Student: The target is the 10 kDa chaperonin: MKPIGKYIAIEPINEKLKTSSGLMLSSDDVKDFRYKKGTVIKPGTEVTQIKEGDTIFYDKGAGHTMMIDERVVTLIREPDVVVVV

The starting nanobody, numbered sequentially along its chain, is: DVQLVESGGGLVNPGGSLRLSCAASGRTFSSYTMGWFRQAPGKEREFVVAINWKGGTKDAVSLEGRFTISRDNAKNTVYLQINSLRPEDTAVYYCASSLIDNRDLWDRPRIYPYWGQGTLVTVSS

Folding the sequences together gives this model.
């Protein structure tokens, strides 16, 4: 697939978060965080600073899930990304 | 979301063979790239082999073809056949999944958002 313009296809990551003290948070513990981690499947044609395979934090309210070529993907827009890890 | 469970690990003699299984649940994995990784004590997680939904594969060159991946989409299961086992193959073996279908990236653990708990393979010395 090839997202057009500023769209980015991602796969959300549900993983535990470690605190600075080394304590682990479950996905239930972090569900109140505004931003979610994801893996970039394909950046859109106008997206230059975010590359395939990058790990990102994005606005968790932004993503739209759809089926493309029998693959379930989440689409966000570049402005929804706040950090590239 | 995808849940992955590995099985089939255990104690084996050098020169032996073992088949590991990775069962996926939560949705069909027929659209996923599936990878096997391993981690020996005190070492970083190492790529073993991966397969995409079309049956394309990538092997770690250092493992000399001793590791063969296959998938059974009807059972939502990926298999790792390990032949000619050596003591240095002792490790926890992990199954991982990703929607990324770029073969150049399949050997990178960070592209896999979902991981199993691992299954221990011990090769006696």
């Amino acid at each position: 697939m090839k997202p057009i313009g500023k769209y980015i296809a991602i796969e959300p990551i549900n993983e535990k978060l470690k605190t600075s003290s080394g304590l682990m948070l479950s996905s239930d513990d972090v569900k109140d965080f505004r931003y979610k981690k994801g893996t970039v499947i394909k950046p859109g044609t106008e997206v230059t600073q975010i590359k395939e395979g990058d790990t990102i934090f994005y606005d968790k309210g932004a993503g739209h899930t759809m089926m493309i070529d029998e693959r379930v993907v989440t689409l966000i827009r570049e402005p929804d990304v706040v950090v590239v890890v | 979301d995808v849940q992955l469970v590995e099985s089939g690990g255990g104690l084996v003699n050098p020169g032996g063979s073992l088949r590991l299984s990775c069962a996926a649940s939560g949705r069909t994995f027929s659209s996923y790239t599936m990878g096997w990784f391993r981690q020996a004590p005190g070492k970083e997680r190492e790529f073993v082999v991966a397969i995409n939904w079309k049956g394309g594969t990538k092997d770690a060159v250092s493992l000399e073809g001793r590791f063969t991946i296959s998938r059974d989409n009807a059972k939502n299961t990926v298999y790792l056949q390990i032949n000619s086992l050596r003591p240095e193959d002792t490790a926890v073996y992990y199954c991982a999944s990703s929607l990324i279908d770029n073969r150049d990236l399949w050997d990178r653990p960070r592209i896999y958002p979902y991981w199993g708990q691992g299954t221990l393979v011990t090769v006696s010395s």

Tutor: All the structures and binding effects we discuss are computed, and none is measured.

Student: The first trial combines S31A in the binder's CDR1 with I100F in CDR3. What happens?

Tutor: Predicted binding is reduced. Position 31 loses a hydroxyl and position 100 gains an aromatic ring, but neither design settles into a reliable pose, so contacts cannot explain why. The start remains the running best.

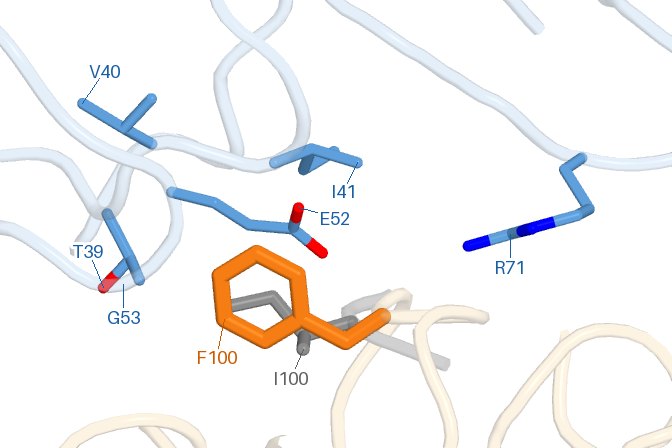
I100F is shown with the old side chain in gray, the new one in orange and target residues, including Ile41, Glu52 and Arg71, in blue. Each close-up shows one of several predicted models, with close polar atoms joined by dashes; only those that persist from model to model count as bonds in the text.

Student: What about D101K and Y114P, both in CDR3?

Tutor: The pair lowers predicted affinity and is dropped. One change reverses a charge and the other constrains the backbone, but with the pose still uncertain, I can't assign the loss to either.

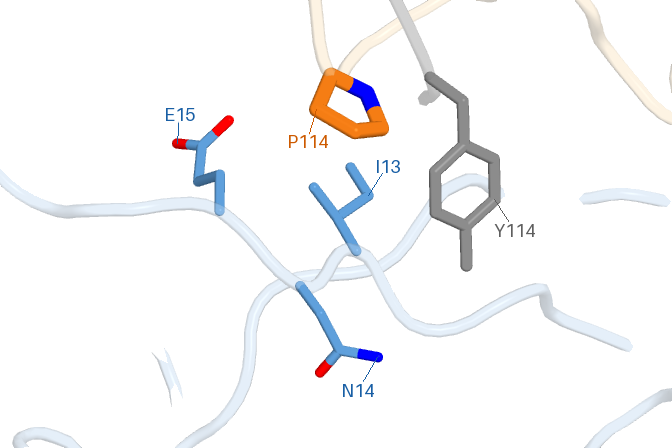
Y114P is shown with target Ile13, Asn14 and Glu15, the old binder overlaid on the new pose.

Student: And L105W with R110H, in the same loop?

Tutor: Predicted binding is reduced, so the start stays. Tryptophan adds bulk and histidine gives up most of arginine's charge, though there is no dependable interface in which to judge them.

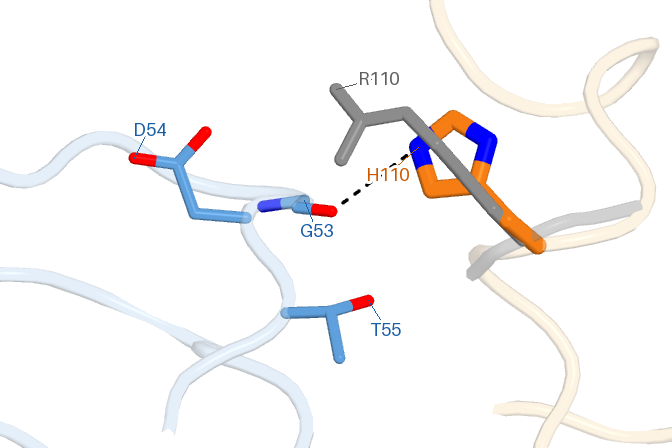
R110H is shown with target Gly53, Asp54 and Thr55.

Student: How do S31L in CDR1 and L99F in CDR3 fare?

Tutor: Predicted affinity falls, and neither is kept. Both add hydrophobic surface, yet the binder's placement remains unresolved and offers no explanation.

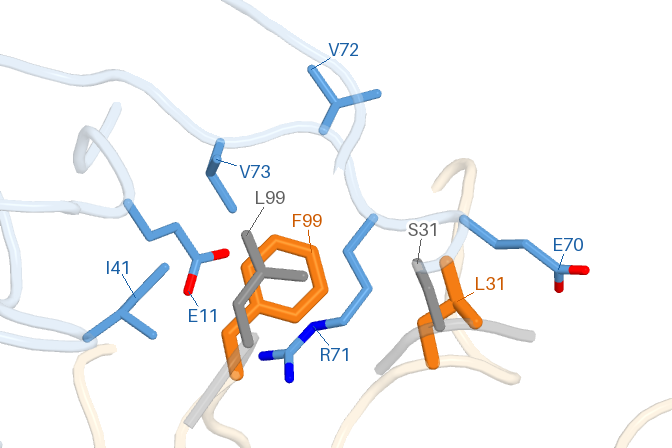
L99F and S31L are shown with target Glu11, Ile41 and Glu70 through Val73.

Student: What comes of S31R with I100V?

Tutor: Predicted binding is improved, and this becomes the running best. A credible pose now emerges. The binder's Arg31 forms salt bridges with target Asp69 and Glu70, hydrogen-bonds to the Asp69 backbone and lies against Glu70 and Arg71. The binder's Val100 rests on target Glu52. A long, positive side chain plausibly suits that acidic loop, although this trial cannot separate the two changes.

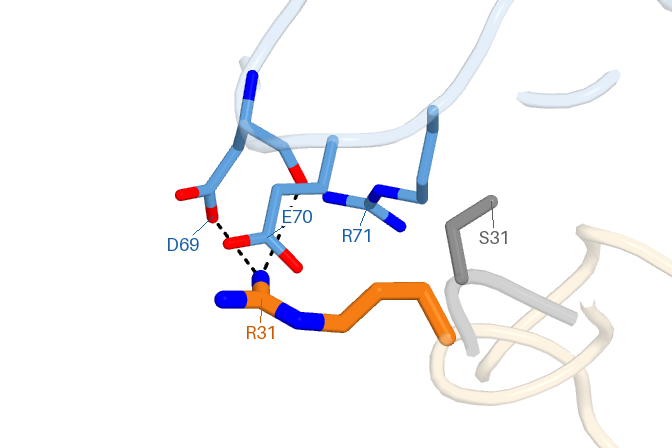
S31R is shown with target Asp69, Glu70 and Arg71.

Student: From there, what do S98G and L105M in CDR3 do?

Tutor: They reduce predicted binding and are discarded. The binder's Ser98 only grazed target Glu11, while Leu105 leaned on target Glu52; after the changes, the pose is uncertain again. Glycine and methionine are both more flexible than what they replace, which might loosen the loop.

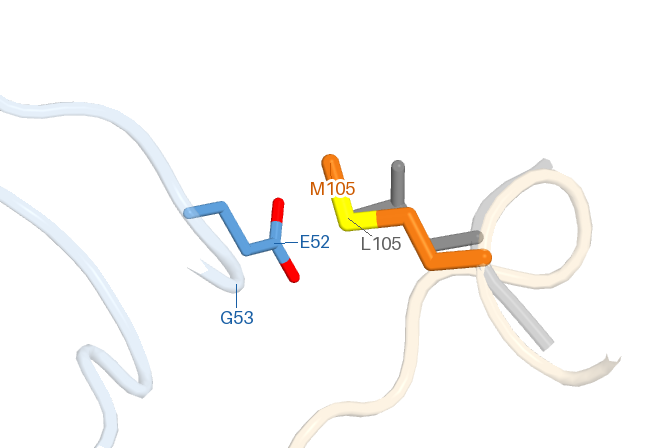
L105M is shown with target Glu52 and Gly53.

Student: Next come D101E and Y114K, also in CDR3.

Tutor: Predicted affinity is much higher, and both enter the running best. The binder's Asp101 hardly reached target Glu52, whereas glutamate, one carbon longer, makes a salt bridge with target Arg71. Tyr114 brushed target Glu11 and Pro12, and Lys114 has no lasting contact. The extra reach at 101 is the likelier cause, though it isn't isolated.

The binder's CDR1 also rearranges. Arg27 settles on target Val72, and Ser30 hydrogen-bonds to target Glu70. Arg31 loses its Glu70 salt bridge and Asp69 backbone bond and sits near the like charge of target Arg71, while Tyr32 gives up a hydrogen bond to target Glu11.

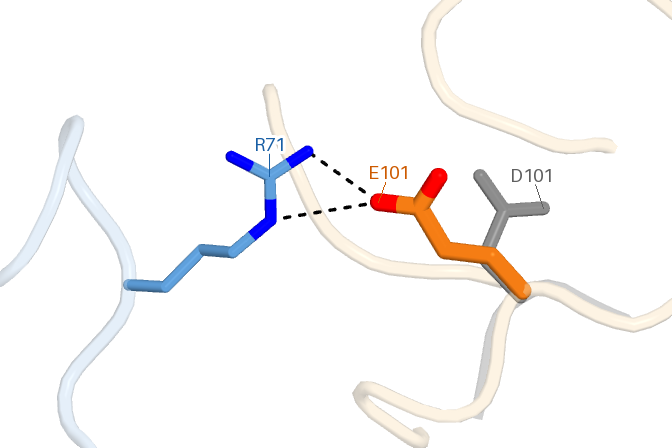
D101E is shown with target Arg71.

Student: What about V100I and I111V in CDR3?

Tutor: Predicted binding is essentially unchanged, so the running best stands. The binder's Ile100 touches target Ile41 as well as Glu52, and Val111 sits on target Gly53 just as isoleucine did. Binder Arg31 and Tyr32 add contacts with target Arg71, and Asn102 with target Glu52, to no net benefit. Both positions seem to tolerate either branched side chain.

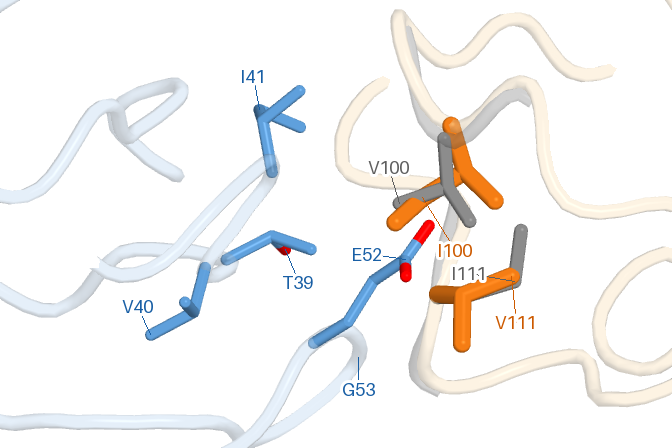
V100I and I111V are shown with target Thr39, Val40, Ile41, Glu52 and Gly53.

Student: Suppose R31T is paired with E101D?

Tutor: Predicted affinity drops sharply, and the pair is rejected. The binder's Thr31 still touches target Arg71 but cannot replace the salt bridge to Asp69, and Asp101 loses the bridge to target Arg71. Hydrogen bonds also vanish from binder Ser30 to target Glu70, Tyr32 to the target Val72 backbone, and the Asn102 backbone to target Glu52. With two salt bridges gone, either change could be responsible.

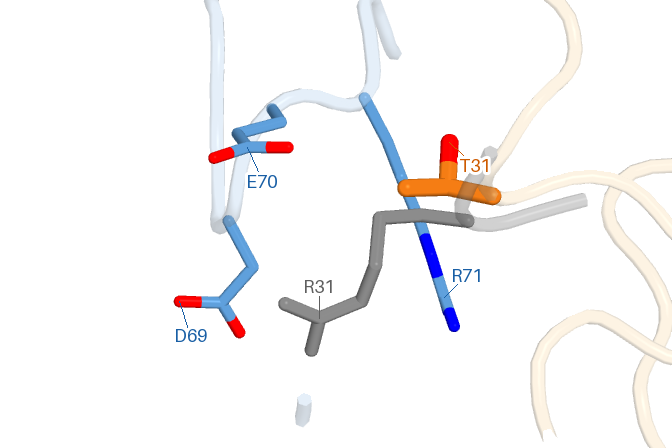
R31T is shown with target Asp69, Glu70 and Arg71.

Student: And R31T with R110D in CDR3?

Tutor: Here too predicted binding is greatly reduced, and neither is kept. The binder's Thr31 lies against target Glu70 and Arg71 without the Asp69 bridge. Arg27 leaves target Val72, and the Ser30 and Tyr32 hydrogen bonds disappear. Position 110 only skims target Thr39 and Thr55 with either charge, so I suspect position 31, though the charge reversal may contribute.

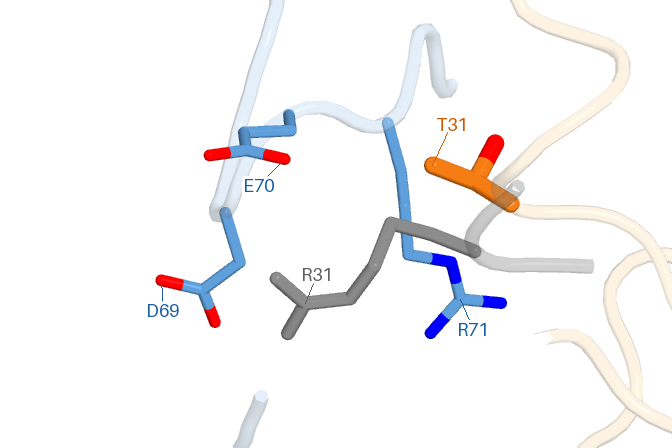
R31T is shown with target Asp69, Glu70 and Arg71.

Student: What does Y32P do alone, in CDR1?

Tutor: It lowers predicted affinity, so tyrosine stays. The binder's Tyr32 hydrogen-bonded to the backbone of target Val72; proline has no donor and makes no stable contact. Binder Phe29 picks up target Met67 and Val72, and Ser30 switches its bond from target Glu70 to the Val72 backbone, but these apparently don't compensate.

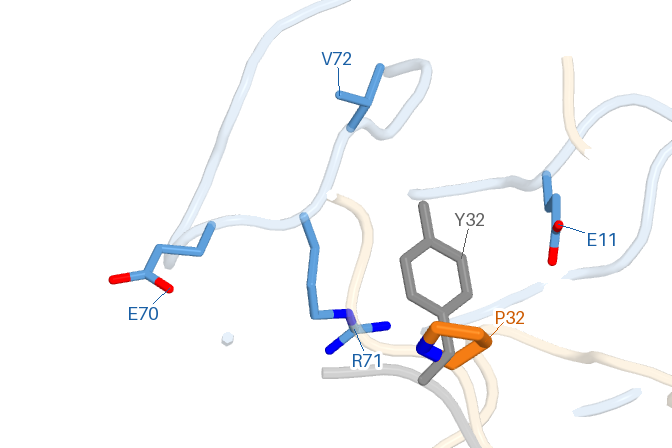
Y32P is shown with target Glu11, Glu70, Arg71 and Val72.

Student: How about T28R in CDR1 and P113Y in CDR3?

Tutor: Predicted binding is greatly reduced, and both are set aside. The binder's Thr28 was at the fringe, near target Glu70, while Pro113 nestled against target Glu11, Ile13 and Thr39. The variant has no trustworthy pose. Tyrosine may be too large for proline's place, but Arg28 cannot be excluded as a cause.

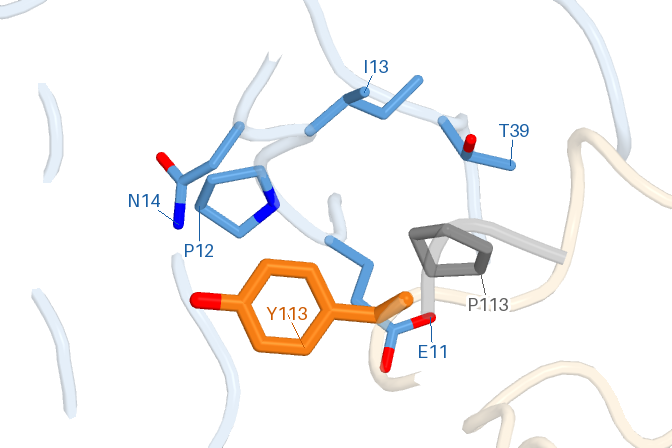
P113Y is shown with target Glu11 through Asn14 and Thr39.

Student: What follows from L99R and E101T in CDR3?

Tutor: Predicted affinity is far lower, leaving the running best as it is. The binder's Leu99 fitted against target Glu11, Ile41 and Arg71, with its backbone hydrogen-bonded to Glu11, and Glu101 paired with Arg71. Now no reliable pose remains. Adding a positive charge near target Arg71 while removing its acidic partner could explain that.

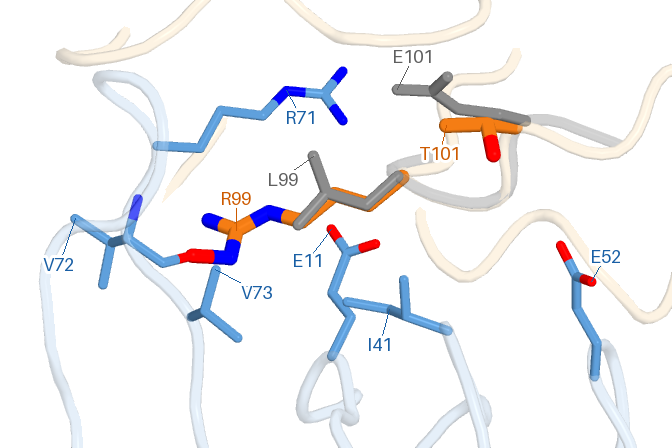
L99R and E101T are shown with target Glu11, Ile41, Glu52 and Arg71 through Val73.

Student: What about W53D, in CDR2?

Tutor: Predicted binding is improved, and the change joins the running best. The binder's Trp53 scarcely met target Arg71, whereas Asp53 forms a salt bridge with it. Binder Glu101 now bridges to target Lys42. The gain plausibly comes from giving each of these basic residues its own acidic partner.

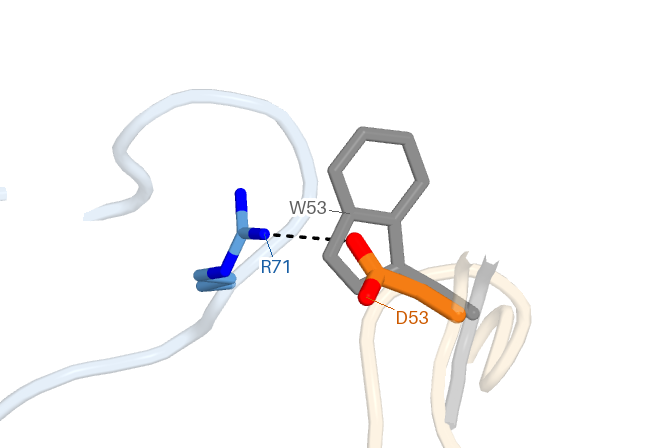
W53D is shown with target Arg71.

Student: And R31L by itself?

Tutor: Predicted affinity falls steeply, so arginine stays. The binder's Leu31 still lies against target Glu70 and Arg71 but loses the Asp69 salt bridge. The Ser30 and Tyr32 hydrogen bonds go too, as does Glu101's bridge to target Lys42. This single change suggests that Arg31 anchors the wider interface, and that pairing with target Asp69 outweighs any repulsion from target Arg71.

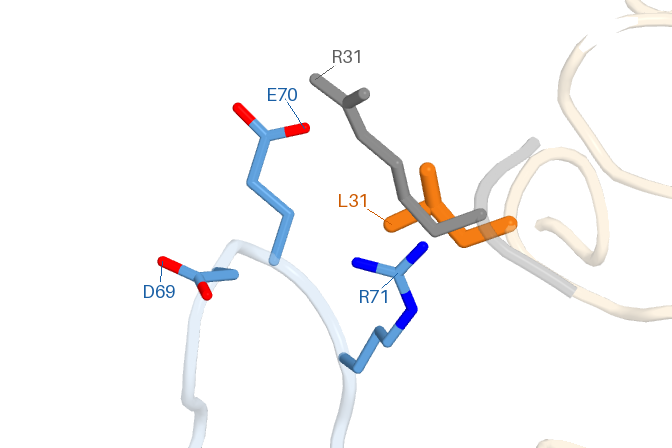
R31L is shown with target Asp69, Glu70 and Arg71.

Student: What happens with D53W and E101D together?

Tutor: Predicted binding is much reduced, and neither is carried forward. The binder's Trp53 gives up the bridge to target Arg71. Asp101 loses both the bridge to target Lys42 and a backbone hydrogen bond to target Glu52, and Tyr32 loses its bond to target Val72. This loss is larger than the gain from W53D alone, which suggests that glutamate's length at 101 matters too.

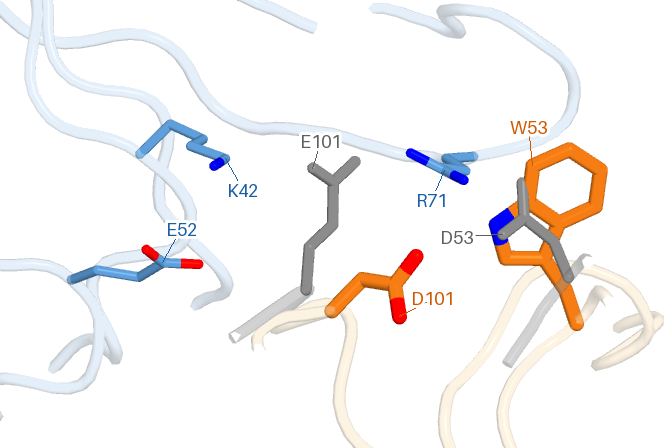
E101D and D53W are shown with target Lys42, Glu52 and Arg71.

Student: How does R27F in CDR1 fare?

Tutor: Predicted affinity is much lower, and Arg27 is retained. It rested on target Val72, whereas phenylalanine finds no steady partner, and the binder's Ser30 and Tyr32 lose their hydrogen bonds. A ring might seem suited to valine, but arginine's flexible chain or its charge may help position the whole loop.

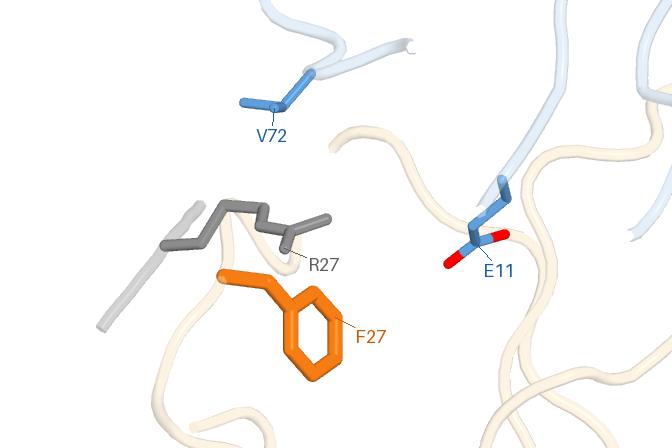
R27F is shown with target Glu11 and Val72.

Student: And R31S with P113T?

Tutor: The pair greatly reduces predicted binding and is dropped. The binder's Ser31 makes hydrogen bonds with target Asp69 and Arg71, but no salt bridge. Thr113 hydrogen-bonds to target Glu11 while losing proline's contacts with Ile13 and Thr39. Binder Arg27 gains a salt bridge to Glu11, and Leu99 loses its backbone bond there. The new polar contacts apparently fall short, though the two changes can't be separated.

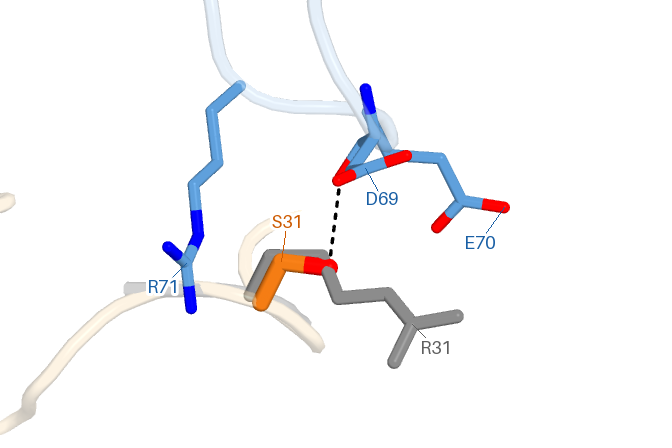
R31S is shown with target Asp69, Glu70 and Arg71.

Student: Which design is best overall?

Tutor: The one carrying S31R, W53D, I100V, D101E and Y114K. Its predicted binding is greatly improved over the start, and its interface is modelled with confidence: DVQLVESGGGLVNPGGSLRLSCAASGRTFSRYTMGWFRQAPGKEREFVVAINDKGGTKDAVSLEGRFTISRDNAKNTVYLQINSLRPEDTAVYYCASSLVENRDLWDRPRIYPKWGQGTLVTVSS

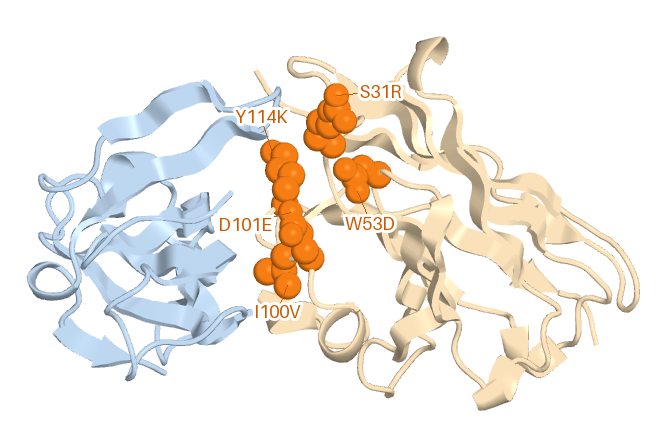
The final complex is shown with the target in pale blue, the binder in pale orange and side chains differing from the start as orange spheres.

Student: So what does this target want from a binder?

Tutor: The predictions favor matched charges with enough reach: arginine at binder position 31 for target Asp69, aspartate at 53 for target Arg71, and glutamate at 101 for target Lys42. In CDR1, they also favor Arg27 against target Val72, Tyr32 bonding to that residue's backbone, and a hydrogen bond from Ser30 to target Glu70.

In CDR3, the favored design packs Leu99 against target Glu11, Ile41 and Arg71, Pro113 against target Glu11, Ile13 and Thr39, and Leu105 against target Glu52, although these were only changed in pairs. Valine or isoleucine appears acceptable at 100 and 111.

The predictions argue against uncharged residues at 31, phenylalanine at 27, proline at 32 and, less directly, a shorter side chain at 101. They give little reason to add contacts at the cost of the salt bridges and CDR1 hydrogen bonds.